Side-chain recognition between a minibinder and APOBEC-1

A surface rich in leucine, methionine and proline offers plenty of nonpolar area to bury, but few directional interactions to fix a partner's orientation. This site on the C-to-U editing enzyme APOBEC-1 from Pongo pygmaeus posed that problem, with a largely hydrophobic helical stretch flanked by loops bearing polar groups. A 68-residue minibinder was varied against it. All structures and binding outcomes described here were predicted by computation, and none was measured.

Target sequence: MTSEKGPSTGDPTLRRRIESWEFDVFYDPRELRKETCLLYEIKWGMSRKIWRSSGKNTTNHVEVNFIKKFTSERRFHSSISCSITWFLSWSPCWECSQAIREFLSQHPGVTLVIYVARLFWHMDQRNRQGLRDLVNSGVTIQIMRASEYYHCWRNFVNYPPGDEAHWPQYPPLWMMLYALELHCIILSLPPCLKISRRWQNHLAFFRLHLQNCHYQTIPPHILLATGLIHPSVTWR

Starting binder sequence: MRKPFTKENKEELAALQNTDDRELAAFERFLIKNGLSEEKIAETMAELKHLAALYMEDFKEILHRRNE

The two are predicted to dock like this:
């Protein structure tokens, strides 16, 4: 008899939790941390149990790391259906979008829903096409709103007892602005998300740091967030 | 039993509604400028108005939790 567990062999009720400061650093839609965090849930077959875990980018983007681990653990159980939900701090790039499509084509019993905190390099036509391809192939992609942030807080974050009600409450305007841009992407329209005053303040802060630290170049994640450079050149 | 929204809560809700109304109106103009059909514009704006209503309900829940 084969294992009924998903990609992880750990206890199905035991969840990896991230620290509250990590959640804030990665998932605040105003933050520009270059690393990507993935929080995920897998529901296998008819089981009522939900497997939860987390990942971060390494030499590979976190989406590729997930796919490699899932595929290596699933090859003996390819007929088992499952529902996967991703909570990504950055939306997939072009290359990851294609890897996801290939992964799903090889695993027809798998469904994937993707929630994202921020749109990664949304001005880049390749990244836009990647997201369109995913949606057209049946993947749900949505901007995280308060319900998803609260869900992640409750289920993935190691917070002190009594702090369940003190989860980070990010401004809904940012969520709306990203949702408008995602609609533009899906409709094959030009980018509509404008650099906000908050992004301008972040850029000014980084300019001050560059001057004070004699740093010769703007950090790549700032340039990527402003649309000034392409992520494939500088973003790991 | 939930407390009624304070005057400050009501001002925050109104400000969010006004911001959403402005952004949706600007986005509708953007769709028109880019040549979408009236049918596609109506469909898209209906989806976005529904989403904005969900954001408003999320914000109301946030305000209730602050007041508790």
């Amino acid at each position: 008899m084969t294992s009924e567990k998903g990609p992880s062999t750990g206890d199905p009720t035991l969840r990896r939790r991230i620290e509250s400061w990590e959640f804030d650093v990665f998932y605040d839609p105003r933050e520009l941390r270059k690393e990507t965090c993935l929080l995920y849930e897998i529901k296998w077959g008819m089981s009522r149990k939900i497997w939860r875990s987390s990942g971060k980018n390494t030499t590979n983007h976190v989406e590729v790391n997930f796919i490699k681990k899932f595929t290596s653990e699933r090859r003996f159980h390819s007929s088992i259906s499952c529902s996967i939900t991703w909570f990504l701090s950055w939306s997939p790039c072009w290359e990851c979008s294609q890897a996801i499509r290939e992964f799903l084509s090889q695993h027809p019993g798998v469904t994937l829903v993707i929630y994202v905190a921020r749109l990664f390099w949304h001005m880049d036509q390749r990244n836009r096409q990647g997201l369109r391809d995913l949606v057209n192939s049946g993947v749900t992609i949505q901007i995280m709103r308060a319900s998803e942030y609260y869900h992640c807080w409750r289920n993935f974050v190691n917070y002190p007892p009594g702090d369940e009600a003190h989860w980070p409450q990010y401004p809904p305007l940012w969520m709306m602005l990203y949702a408008l841009e995602l609609h533009c992407i899906i409709l094959s329209l030009p980018p509509c998300l404008k650099i906000s005053r908050r992004w301008q303040n972040h850029l000014a802060f980084f300019r001050l740091h560059l001057q004070n630290c004699h740093y010769q170049t703007i950090p790549p994640h700032i340039l990527l967030a402003t649309g000034l450079i392409h992520p494939s050149v500088t973003w790991r | 039993m939930r407390k009624p929204f304070t005057k400050e809560n009501k001002e925050e809700l109104a400000a969010l509604q006004n911001t959403d109304d402005r952004e949706l109106a600007a986005f509708e103009r953007f769709l028109i400028k880019n040549g979408l059909s009236e049918e596609k514009i109506a469909e898209t704006m209906a989806e976005l108005k529904h989403l904005a209503a969900l954001y408003m309900e999320d914000f109301k829940e946030i305000l209730h939790r602050r007041n508790e």

In the starting model, the binder's first helix laid Phe27 against target Leu180, Cys184 and Cys192, with Phe30 and Asn34 reaching target Leu189. Its second helix placed Leu48 on target Leu180 and His183, Tyr55 on target Met175 and Met176, and Asp58 in a salt bridge with target Arg145. Each candidate was made from, and compared with, the best design so far, called the incumbent. All mutations were in the binder.

1. Glu23Leu, in the first helix, was predicted to be beneficial. The glutamate had only grazed target Leu173, Leu177 and Leu180, whereas leucine rested against Leu177. Removing a charge from these nonpolar surroundings probably helped, although the binder also shifted and its Asp58 gained a hydrogen bond to the backbone of target Ala146. This candidate became the incumbent.

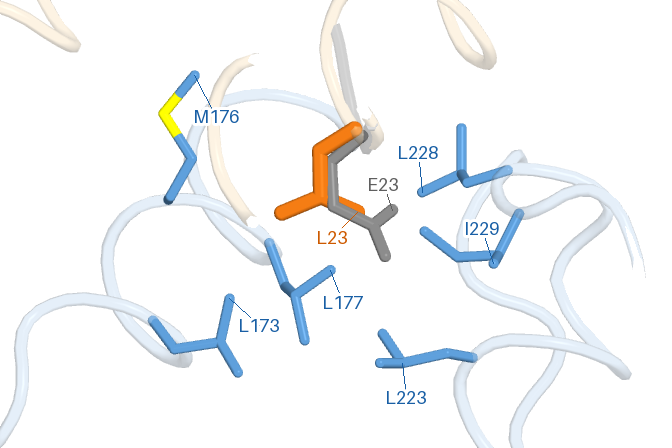
Glu23Leu near target Leu173, Met176 and Leu177, with the old binder overlaid on the new pose, the old side chain gray, the new one orange and target residues blue. Only one of the repeated predictions is pictured each time, with dashes for its possible hydrogen bonds; only those that persist from model to model count as bonds in the text.

2. Asp58Trp, in the second helix, was predicted to be strongly deleterious. Aspartate had paired with target Arg145 and hydrogen-bonded to the backbone of target Ala146. With tryptophan, the binder could not be placed reliably, so its contacts were unknown. The bulky indole may have been too large for this position. Asp58 stayed.

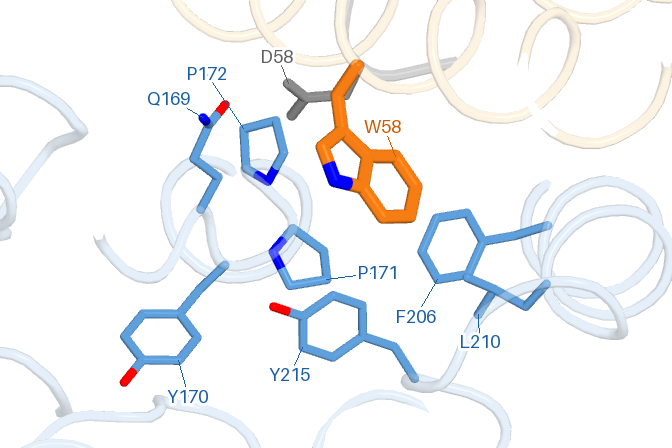
Asp58Trp near target Gln169, Tyr170, Pro171 and Pro172, with the old binder overlaid on the new pose.

3. Arg66Tyr, near the end of the second helix, underperformed in silico. Arginine had no persistent partner in the incumbent, while tyrosine touched target His166 and Gln169 and hydrogen-bonded to the backbone of Trp167. However, the binder moved, its Phe27 and Phe30 lost target Cys192, and Phe30 also lost Cys184. These losses may have outweighed the gains, and the mutation was discarded.

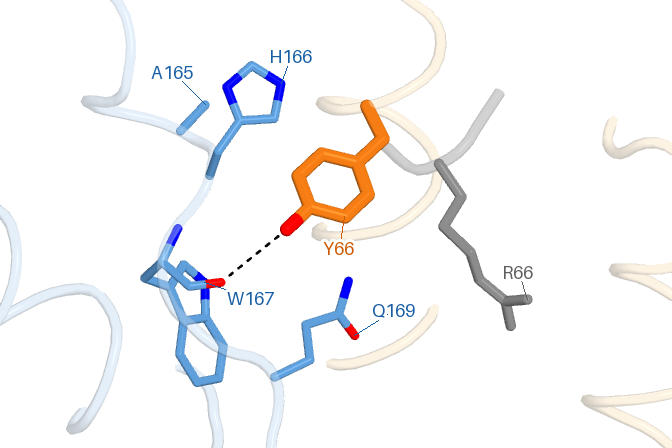
Arg66Tyr beside target Ala165, His166, Trp167 and Gln169.

4. Leu31Val, in the first helix, was predicted to be neutral. Leucine had scarcely reached target Leu189, but in a shifted pose the shorter valine lay against it. Binder Glu12 gained contacts with target His209 and Leu210, while binder Phe27 lost target Cys192. Either aliphatic residue seemed acceptable, and Leu31 remained.

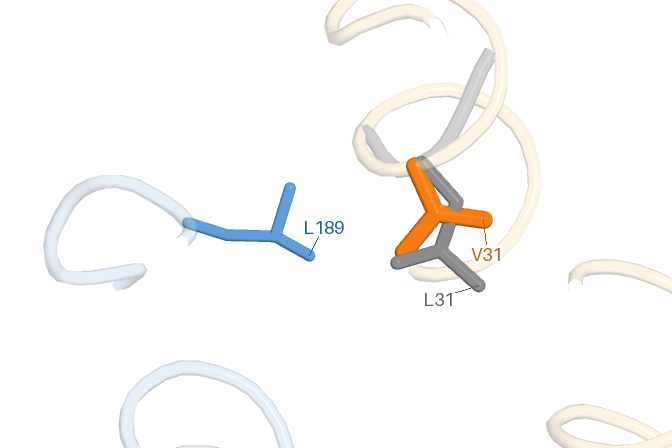
Leu31Val beside target Leu189, with the old binder superimposed on the new pose.

5. Leu54Glu, in the second helix, gave a poorer predicted binder. Leucine had leaned on target Arg145, and glutamate formed a salt bridge with it. Meanwhile, binder Tyr55 lost that arginine, and binder Phe27 and Phe30 lost target Cys192. An ion pair must repay the cost of stripping water from its charges, and this one may not have done so. Leucine was retained.

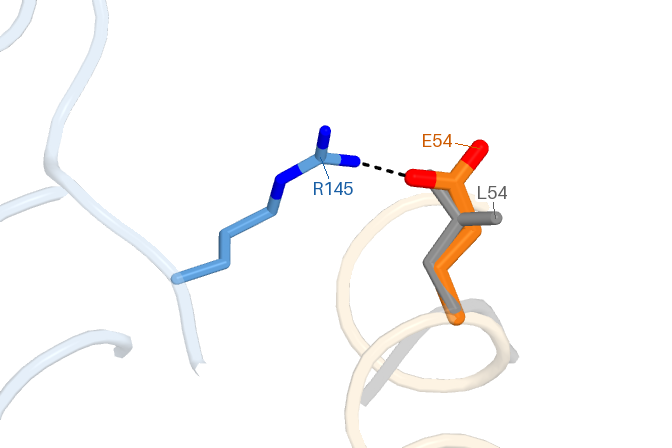
Leu54Glu next to target Arg145.

6. Ala15Asp in the first helix and Leu51Met in the second were together predicted to be neutral. Where alanine had lacked a regular partner, aspartate hydrogen-bonded to target His221 and touched Ile222. Methionine settled against target Ala179, which leucine had only brushed. The added contacts brought no net advantage, the separate effects were unresolved, and neither mutation was kept.

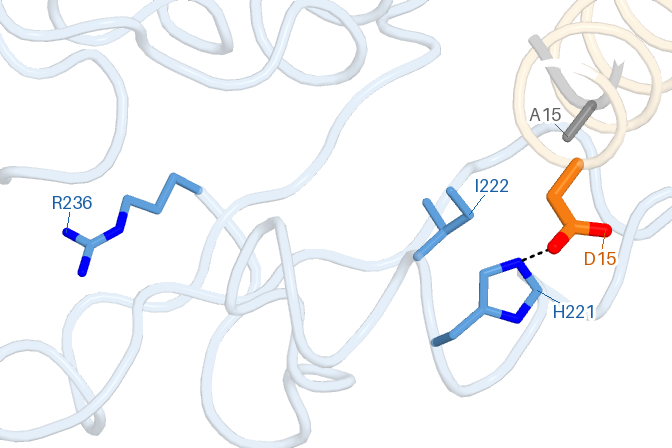
Ala15Asp near target His221, Ile222 and Arg236.

7. Ile62Ser, in the second helix, matched the incumbent in silico. Serine preserved isoleucine's contact with target Gln169 and added a hydrogen bond to it. As the binder shifted, however, its Tyr55 lost target Arg145 and its Asp58 lost the hydrogen bond to target Ala146. Gains and losses may have cancelled, and Ile62 stayed.

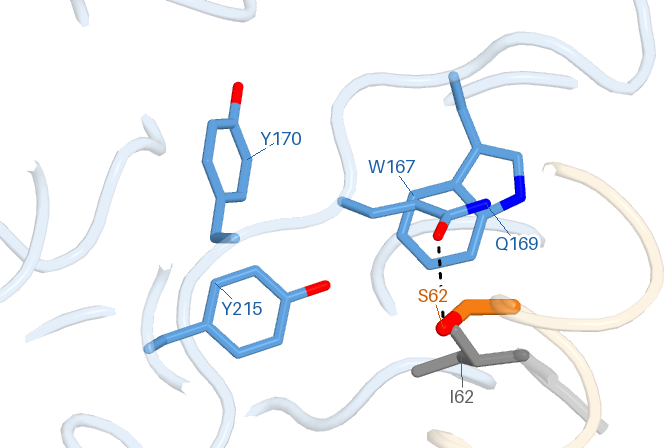
Ile62Ser among target Trp167, Gln169, Tyr170 and Tyr215.

8. Leu23Val had a neutral predicted effect. The smaller side chain met target His214 instead of Leu177, and binder Thr19, a turn away on the first helix, reached target Ile222 and Thr226. This tolerance suggested that the earlier gain at position 23 owed more to replacing glutamate with an aliphatic residue than to one particular contact. Leucine was kept.

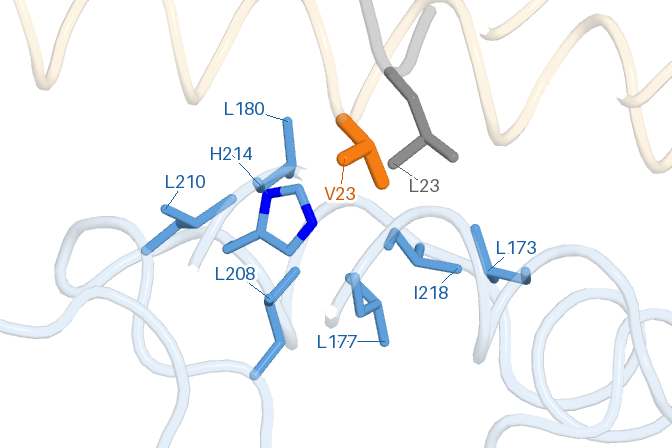
Leu23Val near target Leu173, Leu177, Leu180 and His214.

9. Ala26Glu, in the first helix, was expected to yield a weaker binder. Alanine had made no lasting contact. Glutamate lay against target Tyr215 and Ile218, with a hydrogen bond to Tyr215 and a backbone hydrogen bond to His214. In the altered pose, binder Asn34 left target Leu189 and binder Tyr55 left target Pro172. The new interactions may have drawn the binder out of its seat, and the incumbent stood.

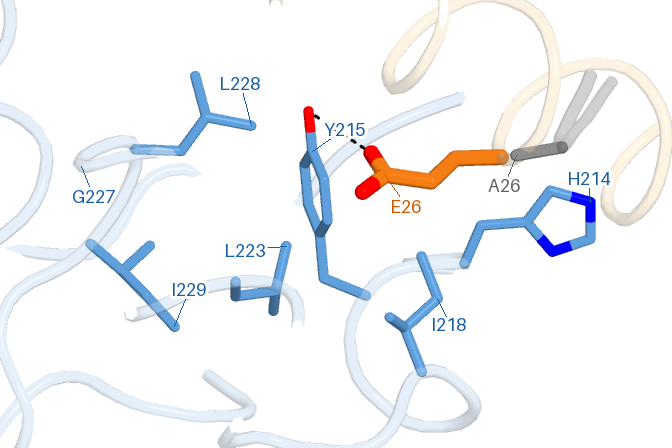
Ala26Glu near target His214, Tyr215 and Ile218.

10. For Asn34Leu, at the end of the first helix, the predicted effect was negative. Leucine kept asparagine's contact with target Leu189 and added Pro190, an apparently good hydrophobic match. The local contacts did not explain the result, although the binder moved and its Phe30 lost target Cys184. Asn34 remained.

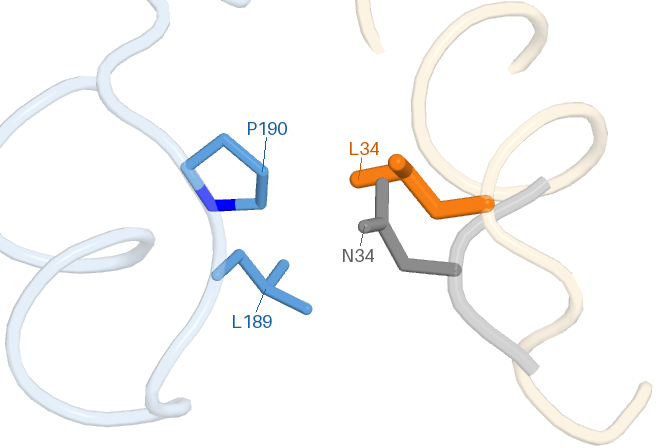
Asn34Leu beside target Leu189 and Pro190.

11. Leu36Val, in the connecting loop, combined with Leu54Gln in the second helix, performed on a par with the incumbent in silico. Each position kept its target partner, Leu189 and Arg145 respectively. Since glutamate at position 54 had underperformed, charge may have mattered more there than polarity, though the accompanying mutation blurred the comparison. Neither was carried forward.

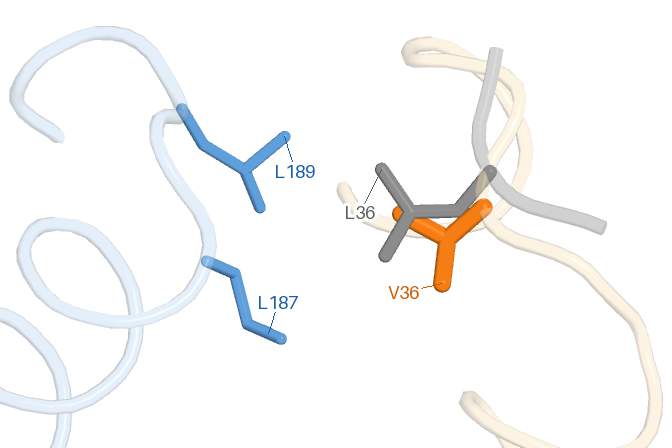
Leu36Val beside target Leu187 and Leu189.

12. Leu23Phe with Tyr55Phe, one in each helix, was predicted to be deleterious. In a shifted pose, binder Phe23 retained target Leu177 and added Leu173, Trp199, His202 and Phe206. Binder Phe55, lacking the hydroxyl, kept target Arg145, Met175 and Met176 but lost Pro172. Neither mutation could be blamed alone, and despite the wider aromatic packing both were dropped.

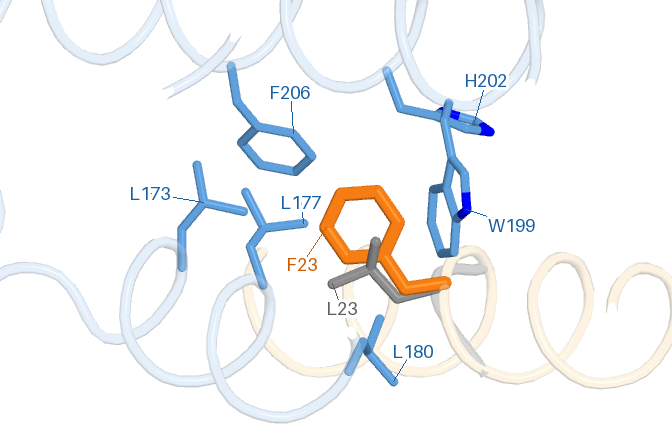
Leu23Phe among target Leu173, Leu177, Trp199, His202 and Phe206, with the old binder overlaid on the new pose.

13. Asp58Gln was predicted to be neutral. Glutamine gave up the salt bridge to target Arg145, hydrogen-bonded to the backbone of target Tyr170 instead of Ala146, and touched Ala146, Pro172 and Met175. A negative charge thus appeared dispensable at this second-helix position, where a slender polar side chain could find alternatives. Asp58 was retained.

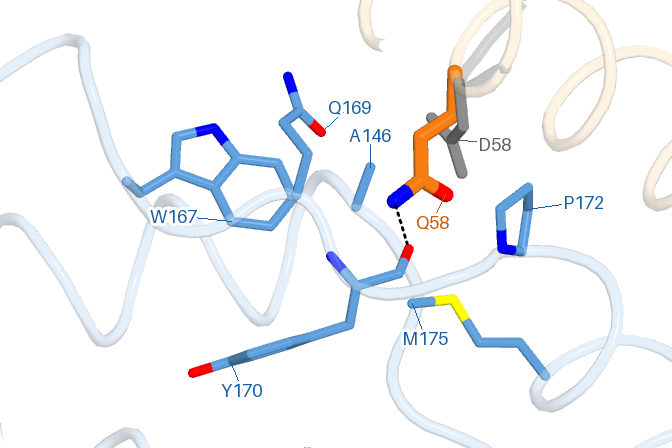
Asp58Gln near target Ala146, Tyr170, Pro172 and Met175, with the old binder superimposed on the new pose.

14. Phe30Lys, in the first helix, slightly outperformed the incumbent in silico. Phenylalanine had covered target Cys184, Pro190 and Cys192. Lysine still lay against the cysteines and hydrogen-bonded to the backbone of Pro190. Its methylene chain plausibly replaced some of the ring's packing while its amino group engaged a carbonyl. The binder shifted, and its Leu36 lost target Leu189. This candidate, carrying Leu23 and Lys30, became the incumbent.

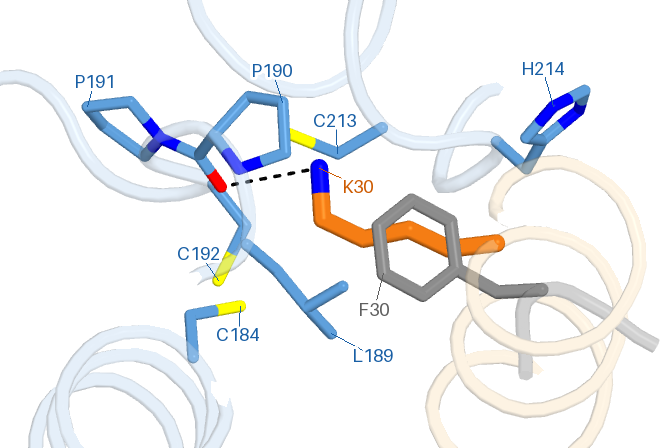
Phe30Lys near target Cys184, Leu189, Pro190 and Cys192.

15. Arg65Asn, late in the second helix, gave an equivalent predicted binder. Asparagine maintained arginine's contact with target Gln169 and added a hydrogen bond, while a change of pose brought binder Glu12 to target Ile229 and Pro231. Hydrogen bonds at an interface's rim compete with water, which may explain the lack of gain. Arg65 stayed.

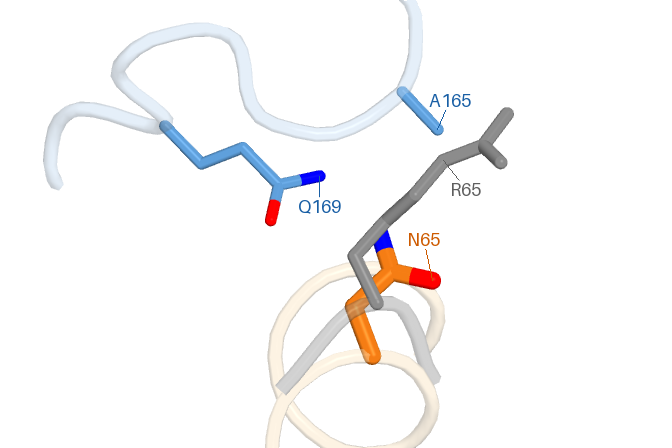
Arg65Asn beside target Ala165 and Gln169.

16. Asn9Gln, early in the first helix, was predicted to be neutral. Neither amide engaged the target consistently, so an extra methylene presumably had little to influence. Some contacts changed elsewhere, including the loss of target Cys192 by binder Lys30, without appreciable net effect. The mutation was not kept.

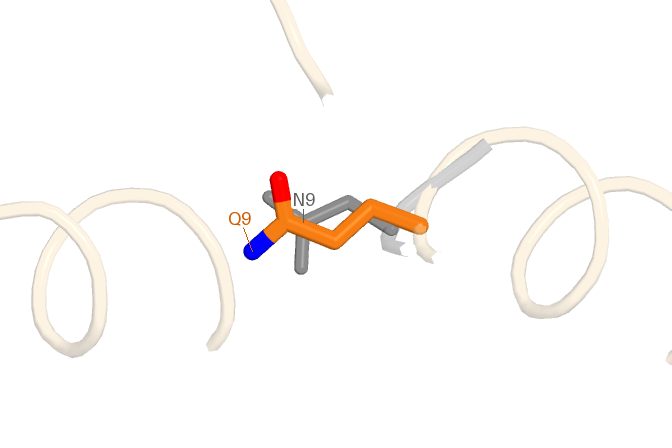
Asn9Gln, with no target residue near enough to be drawn.

17. Asp20Phe in the first helix and Asp58Glu in the second had a slightly positive predicted effect. Binder Asp20 had only skimmed target Met176, whereas phenylalanine rested on both Leu173 and Met176. Binder Glu58 preserved the packing and backbone hydrogen bond with target Ala146 but lacked the salt bridge to Arg145. Covering more nonpolar surface was a plausible source of the gain, but neither mutation was tested alone. Both were adopted.

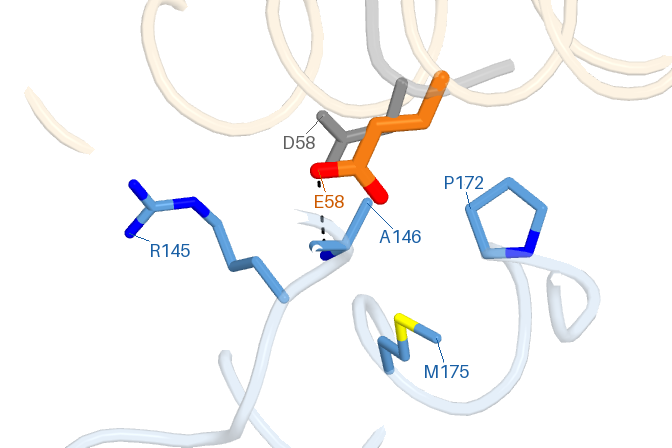
Asp58Glu near target Arg145, Ala146, Pro172 and Met175.

The best design overall combined Asp20Phe, Glu23Leu, Phe30Lys and Asp58Glu. It was a far better predicted binder than the starting design, and its interface was modelled with confidence.

Final binder sequence: MRKPFTKENKEELAALQNTFDRLLAAFERKLIKNGLSEEKIAETMAELKHLAALYMEEFKEILHRRNE

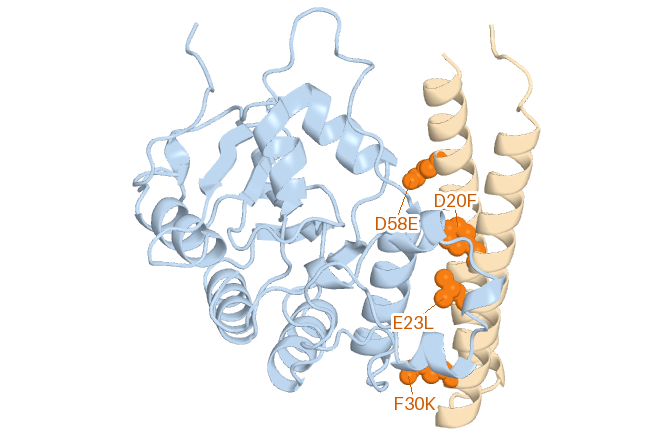
The whole final complex, with the target pale blue, the binder pale orange and the side chains that differ from the start shown as orange spheres.

The predictions favored a continuous hydrophobic face over the target's surface from Pro172 to Cys184. Binder Phe20, Leu23, Leu24 and Phe27 supplied one side of it, and Leu48, Leu51, Ala52, Tyr55 and Phe59 the other, although most of these were supported by modelled contacts rather than individual mutations. The clearest preference was at position 23, where leucine outperformed glutamate and valine served about as well as leucine.

At the margins, the predictions favored side chains able both to pack and to hydrogen-bond to the target's backbone: lysine at binder position 30, and aspartate, glutamate or glutamine at 58, with no salt bridge required. They disfavored tryptophan at 58, glutamate at 26 or 54, leucine at 34, tyrosine at 66, and phenylalanines at 23 and 55 together. Extra peripheral contacts generally offered no predicted advantage when they came at the expense of established ones.